# Tuning a helical minibinder against YbaZ

The target is the O(6)-alkylguanine repair protein YbaZ from Thiothrix, possibly a single domain of it: MAKLSKTARIYAVVQQIPVSCVATYGDIAKLAGLPRHARLVGYALHALPANSELPWYRVVNSQGQLSLGKLSPAGAAEQYERLTSEGVTFTSQGRVPLKHYRWQPHPLAWEAFILNL

The starting minibinder is: QTIPEMFAEISENNDSNDAFIEAGSKALRRLSKKRAEEALEFFLSFGDLVDDPEERPDFLEASKAFKKVVAAL

The center of the site is a target helix carrying R39, L40, G42, Y43 and H46, approached by binder helices 1 and 3. Helix 1 also reaches target S5, K6 and T7, while helix 3 extends toward target S67 and L71. Acidic residues on binder helix 4 face the target's basic K30, R36 and R39.

All structures and binding outcomes here are computed, with no experimental affinity measurements behind them. Each round makes one mutation in the parent sequence, meaning the best design so far.

## Round 1: F7L

The predicted effect of F7L is neutral for binding. Binder F7, on helix 1, rests against target Y43, and leucine keeps that contact. A nonpolar surface seems to be enough here, with no need for an aromatic ring. The parent sequence keeps F7.

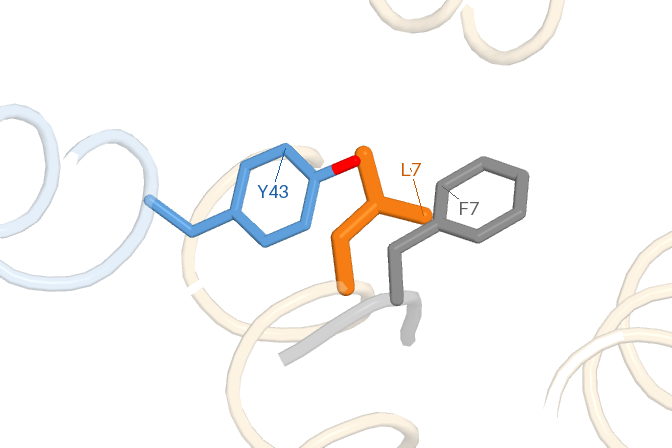
F7L beside target Y43, with the old side chain in gray, the new one in orange and the target in blue. Here and below, any dashes link polar atoms that lie close in one sampled model; only those that persist from model to model count as bonds in the text.

## Round 2: S11Q

As a result of S11Q, predicted affinity is neither gained nor lost. Binder S11, on helix 1, touches target L40 and hydrogen-bonds through its backbone to target K6. Glutamine preserves both interactions and adds a hydrogen bond to the L40 backbone. That bond may only repay the cost of desolvating and ordering a longer side chain. S11 stays.

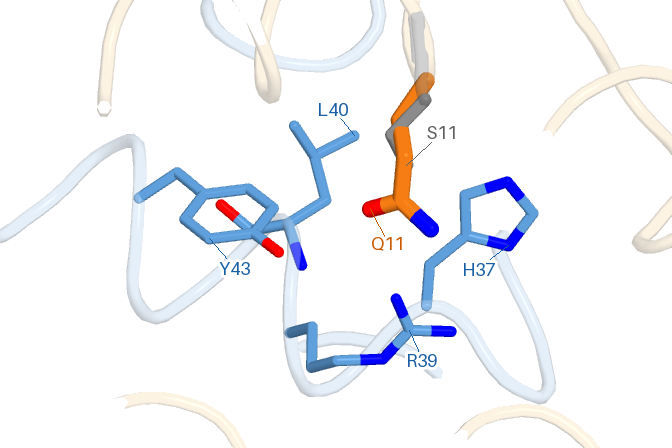
S11Q with target H37, R39, L40 and Y43.

## Round 3: F46M

Following F46M, the binder is expected to hold the target more tightly. Binder F46, on helix 3, lies over target G42, Y43 and L71. Methionine keeps G42 and Y43 but trades L71 for target H46, and binder F20 now reaches Y43 too. Glycine leaves the target's helix backbone exposed, and a flexible side chain probably settles onto it more easily than a rigid phenyl ring. F46M enters the parent sequence.

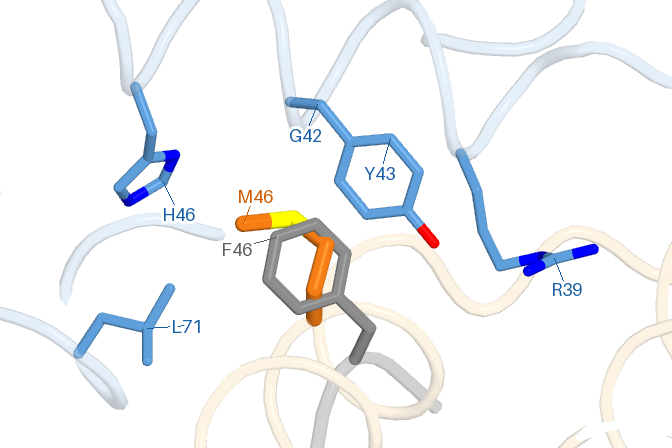
F46M with target G42, Y43, H46 and L71.

## Round 4: E12I

The E12I variant is predicted to bind worse. Binder E12, on helix 1, hydrogen-bonds to the backbone of target K6 and T7 and to the T7 side chain. These residues begin a helix, where free backbone NH groups suit a carboxylate. Isoleucine touches K6 and L40 and keeps its own backbone bond to K6, but its side chain cannot accept hydrogen bonds, which probably explains the loss. Binder S11 also loses its bond to K6. E12 stays.

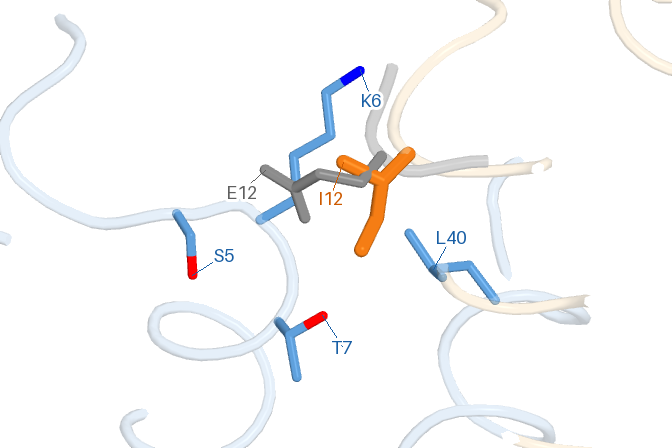
E12I with target S5, K6, T7 and L40.

## Round 5: E12L

E12L comes out strongly unfavorable for predicted binding. Leucine also touches target K6 and L40, but every hydrogen bond from binder position 12 is gone, including the backbone one that isoleucine retains. The bond from binder S11 to K6 disappears again. Leucine is a good helix former, so missing polar interactions are a likelier cause than a weakened helix. The parent sequence is unchanged.

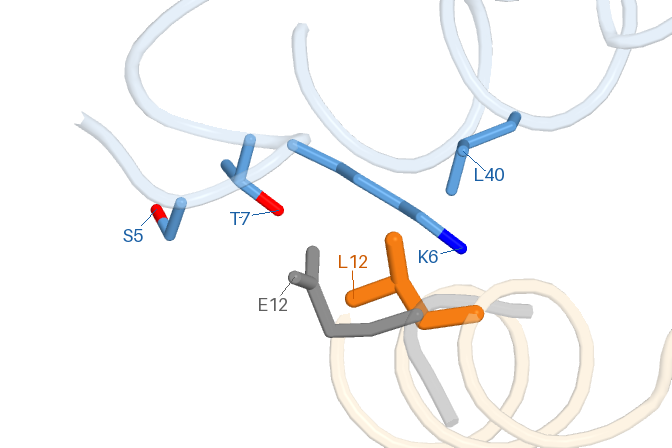
E12L with target S5, K6, T7 and L40.

## Round 6: F43W

With F43W, a great deal of predicted affinity is lost. Binder F43, on helix 3, sits against target R39, and tryptophan touches target Y43 as well. Meanwhile, binder P4 loses target A47, binder F20 loses target Y43, and binder E12 loses its bond to the target T7 backbone. The larger ring may be nudging its neighbors out of place. F43 is retained.

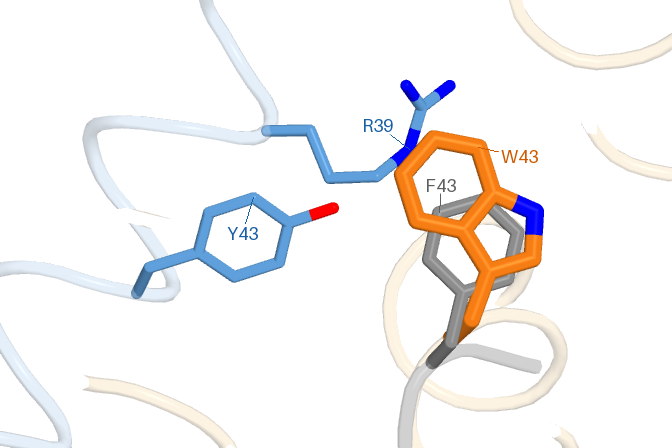
Binder F43W with target R39 and Y43.

## Round 7: M46W

Following M46W, the binder is expected to bind less tightly. Tryptophan keeps methionine's contacts with target G42, Y43 and H46 and spreads onto S67, L68 and L71. However, binder L49 loses target L68, and binder F20 loses target Y43. As with phenylalanine, a bulky ring seems to fit less comfortably than methionine, however much surface it reaches. M46 stays.

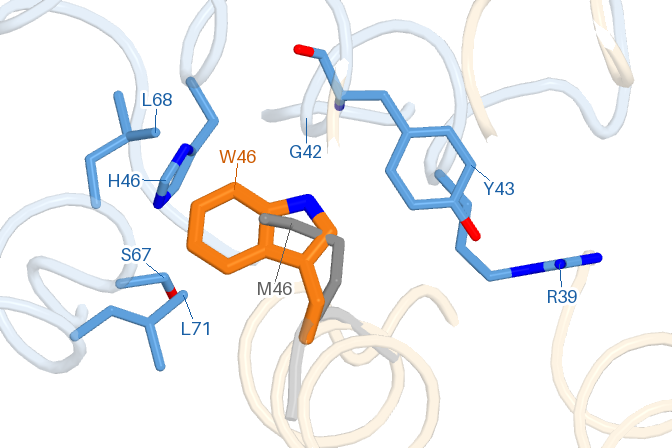
Binder M46W with target G42, Y43, H46, S67, L68 and L71.

## Round 8: E55Y

The E55Y variant binds worse in the prediction. Binder E55, on helix 4, forms a salt bridge with target R39 and hydrogen-bonds to the backbone of A38 and R39, another helix start well suited to a carboxylate. Tyrosine gives these up and bonds to the target P35 backbone instead.

The pose shifts, with binder N17 picking up target R39 and binder V50 leaving target Y25. This suggests that E55 helps hold the whole binder in register, and the parent sequence keeps it.

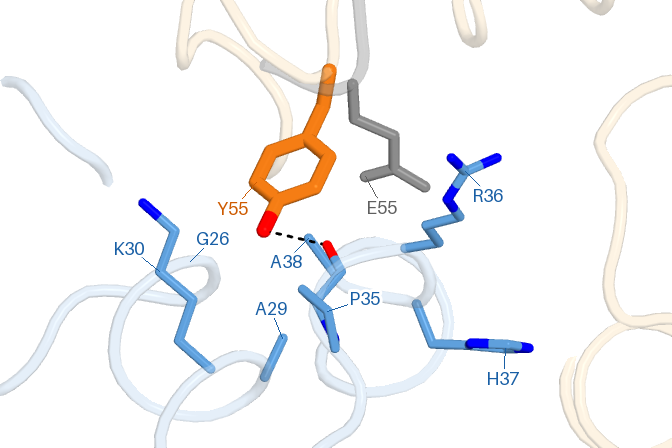
E55Y with target K30, P35, R36, H37 and A38.

## Round 9: F42T

F42T is computed to be neutral for binding. Binder F42, on helix 3, leans against target Y43 and H46, whereas threonine makes no lasting contact with the target. Binder M46 also loses target H46, while binder P53 gains target S62. The contacts do not explain why removing the ring costs so little. F42 remains.

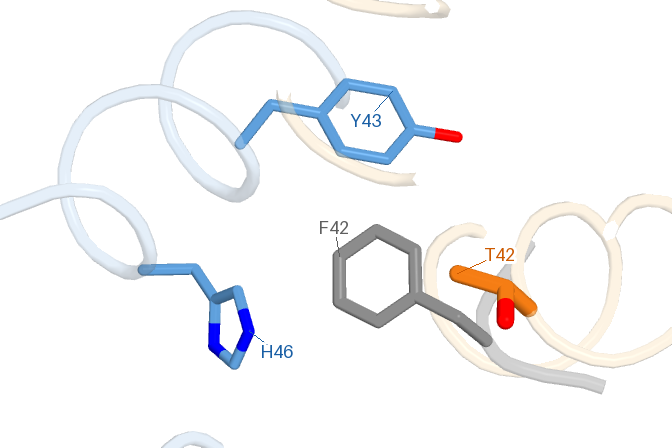
Binder F42T with target Y43 and H46.

## Round 10: P4A

P4A leaves predicted affinity about where it is. Binder P4, early in helix 1, touches target H46 and A47, and alanine keeps only H46. This edge of the interface appears to tolerate either small side chain. Binder F20 loses target Y43 here too, so that contact is probably not decisive. P4 stays.

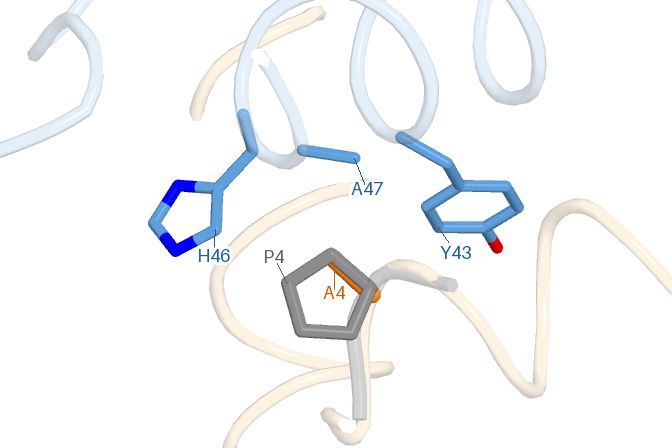
P4A with target Y43, H46 and A47.

## Round 11: F42L

Following F42L, the modelled binder holds the target less tightly. Leucine keeps phenylalanine's contact with target Y43 but loses target H46, and binder L49 comes away from target L68. It is tempting to blame the missing ring, yet threonine lacks it too and is tolerated. The contacts leave that difference unresolved, and F42 is kept.

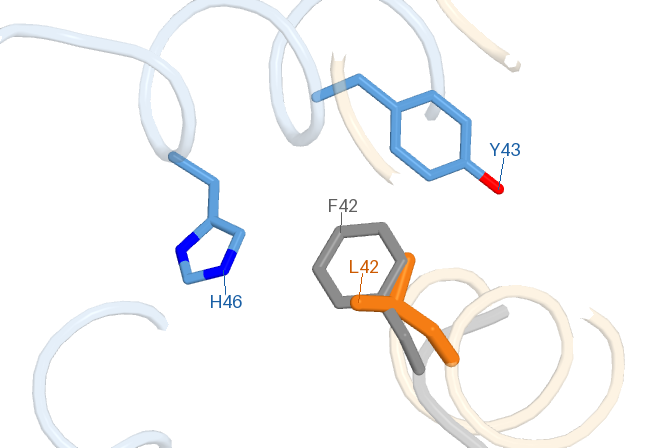
Binder F42L with target Y43 and H46.

## Round 12: M46H

The M46H variant is predicted to bind about the same. Like methionine, the binder's histidine covers target G42 and Y43. It loses target H46 but touches R39 and L71 and hydrogen-bonds to the R39 backbone. Its ring is smaller than that of phenylalanine or tryptophan, and the new bond may offset the cost of burying a polar group. M46 stays.

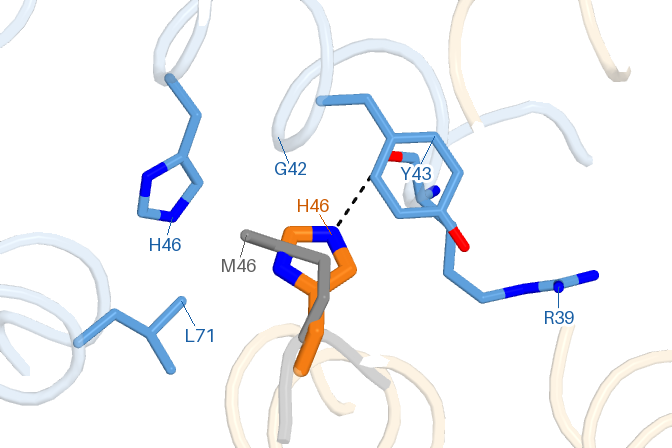
Binder M46H with target R39, G42, Y43, H46 and L71.

## Round 13: A8P

The predicted effect of A8P is strongly unfavorable. Binder A8 only grazes target T7, L40 and Y43, and proline makes no persistent contact. So little is lost directly that the backbone is the likelier explanation: proline lacks the NH needed within a helix and may distort helix 1. Consistent with that, binder S11, a turn away, loses its bond to target K6. The mutation is dropped.

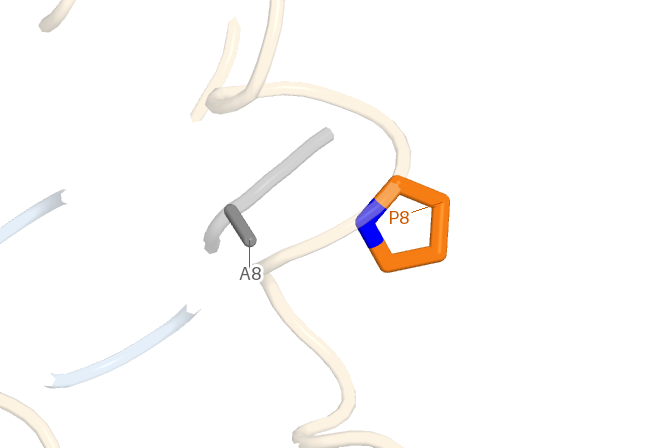
A8P, with the old binder superposed on the new pose and no target residue near enough to draw.

## Round 14: A8V

As a result of A8V, predicted affinity is gained. Where alanine only brushes the surface, valine sits against target Y43 and A44, apparently filling a small nonpolar gap. Binder F42 also reaches target L71. Binder E12 loses the bond from its own backbone to target K6, but its side-chain bonds survive. A8V joins F46M in the parent sequence.

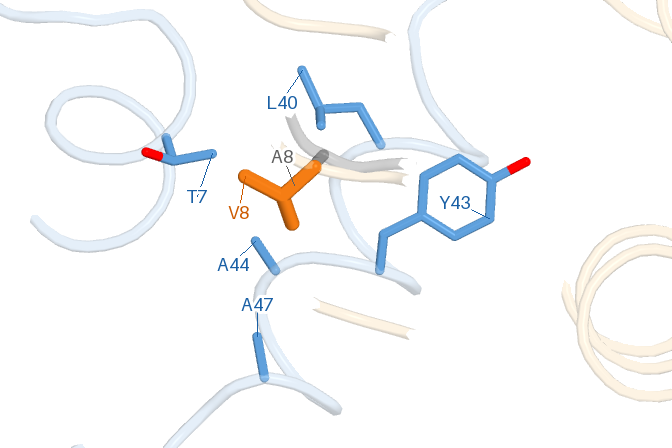
A8V with target T7, L40, Y43, A44 and A47.

## Round 15: L49V

Following L49V, the binder is expected to bind about as tightly as the parent sequence. Binder L49, late in helix 3, touches target S67 and L71 and makes a backbone hydrogen bond to target N61. Valine loses L71 and moves the backbone bond to S67. Leucine's extra reach seems to matter little along this loop. L49 stays.

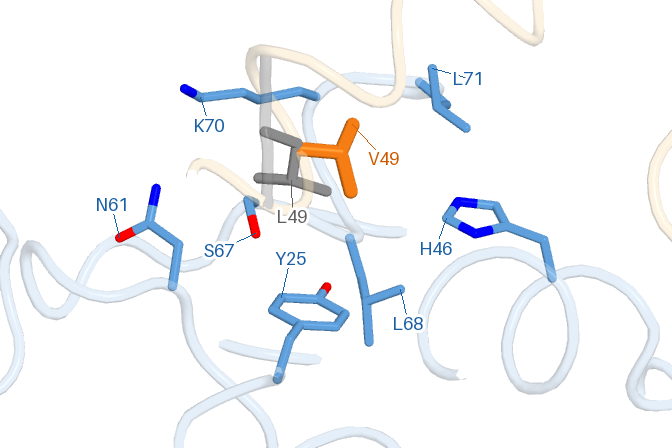
L49V with target N61, S67, L68 and L71.

## Round 16: F43Y

The F43Y variant is predicted to bind worse. In this parent sequence, binder F43 only skims target R39 and Y43. The new tyrosine hydrogen-bonds to R39 and presses against target Y43, so the contacts alone do not explain the loss. Taken with tryptophan, it suggests little room for anything larger or more polar than phenylalanine. F43 is kept.

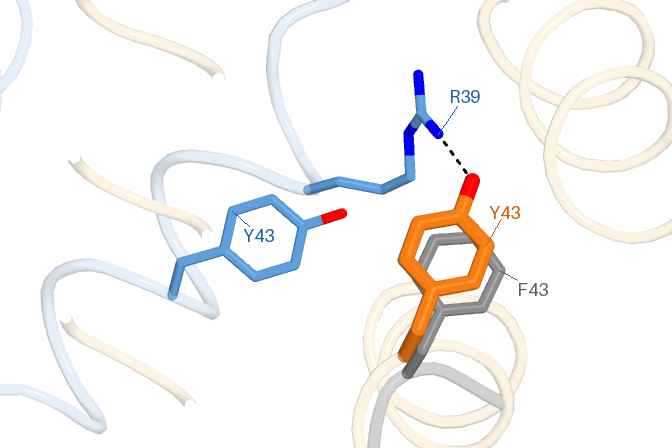
Binder F43Y with target R39 and Y43.

## Round 17: E12F

E12F is strongly unfavorable for computed binding. Phenylalanine lies against target S5 and K6 and makes a backbone bond to K6, but glutamate's side-chain bonds to K6 and T7 are lost, as is the bond from binder S11 to K6. An aromatic ring appears no more able than an aliphatic chain to satisfy this polar helix end. E12 stays.

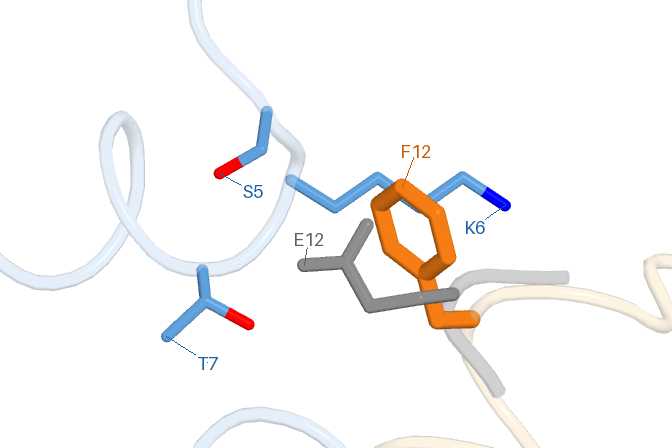
E12F with target S5, K6 and T7.

## Round 18: M46N

With M46N, predicted affinity is essentially unchanged. Asparagine keeps methionine's contacts with target G42 and Y43, loses target H46 and, like histidine, hydrogen-bonds to the target R39 backbone. Elsewhere, binder E54 gains a backbone bond to target R36, and binder V8 loses target A44. A compact polar side chain again seems to trade evenly with methionine, which is retained.

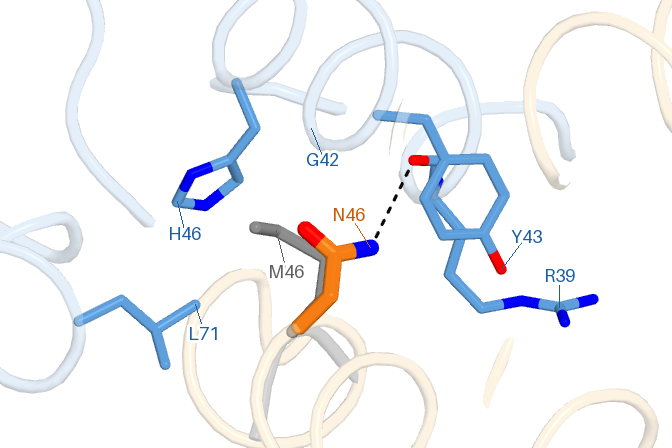
Binder M46N with target R39, G42, Y43 and H46.

## Round 19: F42Q

Following F42Q, the binder is expected to bind less tightly. Binder F42 now contacts target Y43, H46 and L71, while glutamine only brushes Y43 and H46. Binder V8 also slips from target A44 toward L40. Lost packing may contribute, but threonine's neutral result in the earlier parent sequence argues against a simple requirement for a ring. F42 stays.

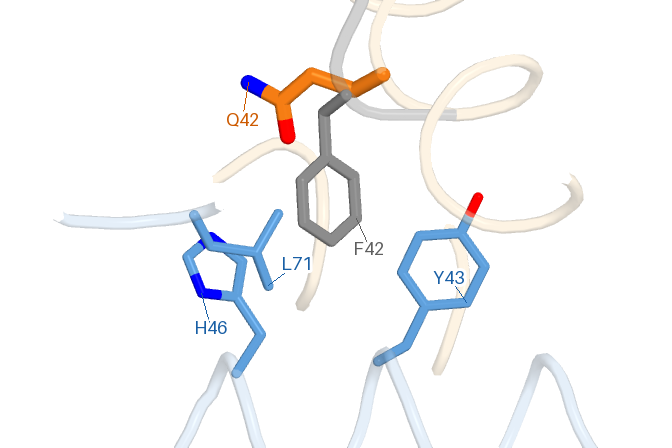
Binder F42Q with target Y43, H46 and L71.

## What this target wants from a binder

The best design carries F46M and A8V, and is predicted to bind better than the start, with a confidently modelled interface: QTIPEMFVEISENNDSNDAFIEAGSKALRRLSKKRAEEALEFFLSMGDLVDDPEERPDFLEASKAFKKVVAAL

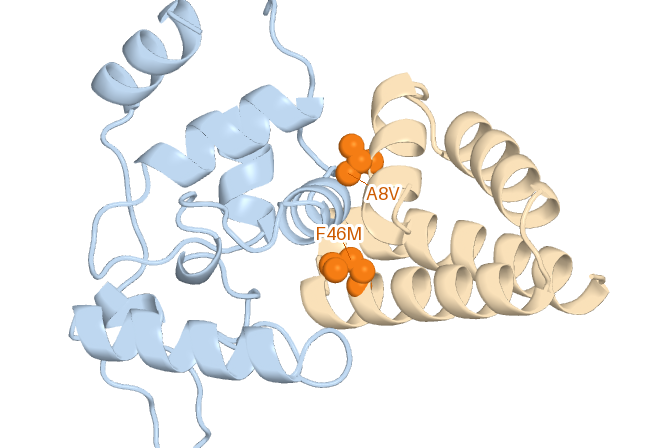
The final complex, with the target in pale blue, the binder in pale orange and the side chains changed by A8V and F46M as orange spheres.

The predictions favor a snug, mostly nonpolar patch around target Y43, flanked by acidic anchors. Binder E12 caps the target helix beginning at K6 and T7, and binder E55 engages the backbone at A38 and R39 along with the R39 charge. Salt bridges from binder D15 to target K6 and binder E54 to target K30 are also present, though untested.

Within the patch, the models prefer valine at binder position 8, against target Y43 and A44. At binder position 46, over target G42, they favor flexible methionine, with histidine or asparagine doing about as well by bonding to the target backbone. Phenylalanine is the best residue tried at binder position 43 and a safe choice at 42, where threonine is tolerated but leucine and glutamine fare worse. Binder positions 4, 7, 11 and 49 each accept the one substitution tried.

The predictions argue against hydrophobic replacements for E12, tyrosine in place of E55, proline at position 8, tryptophan or tyrosine at 43, and large aromatics at 46. On this surface, extra contacts often bring no predicted gain, and a side chain's fit to the local space and polarity seems to matter more.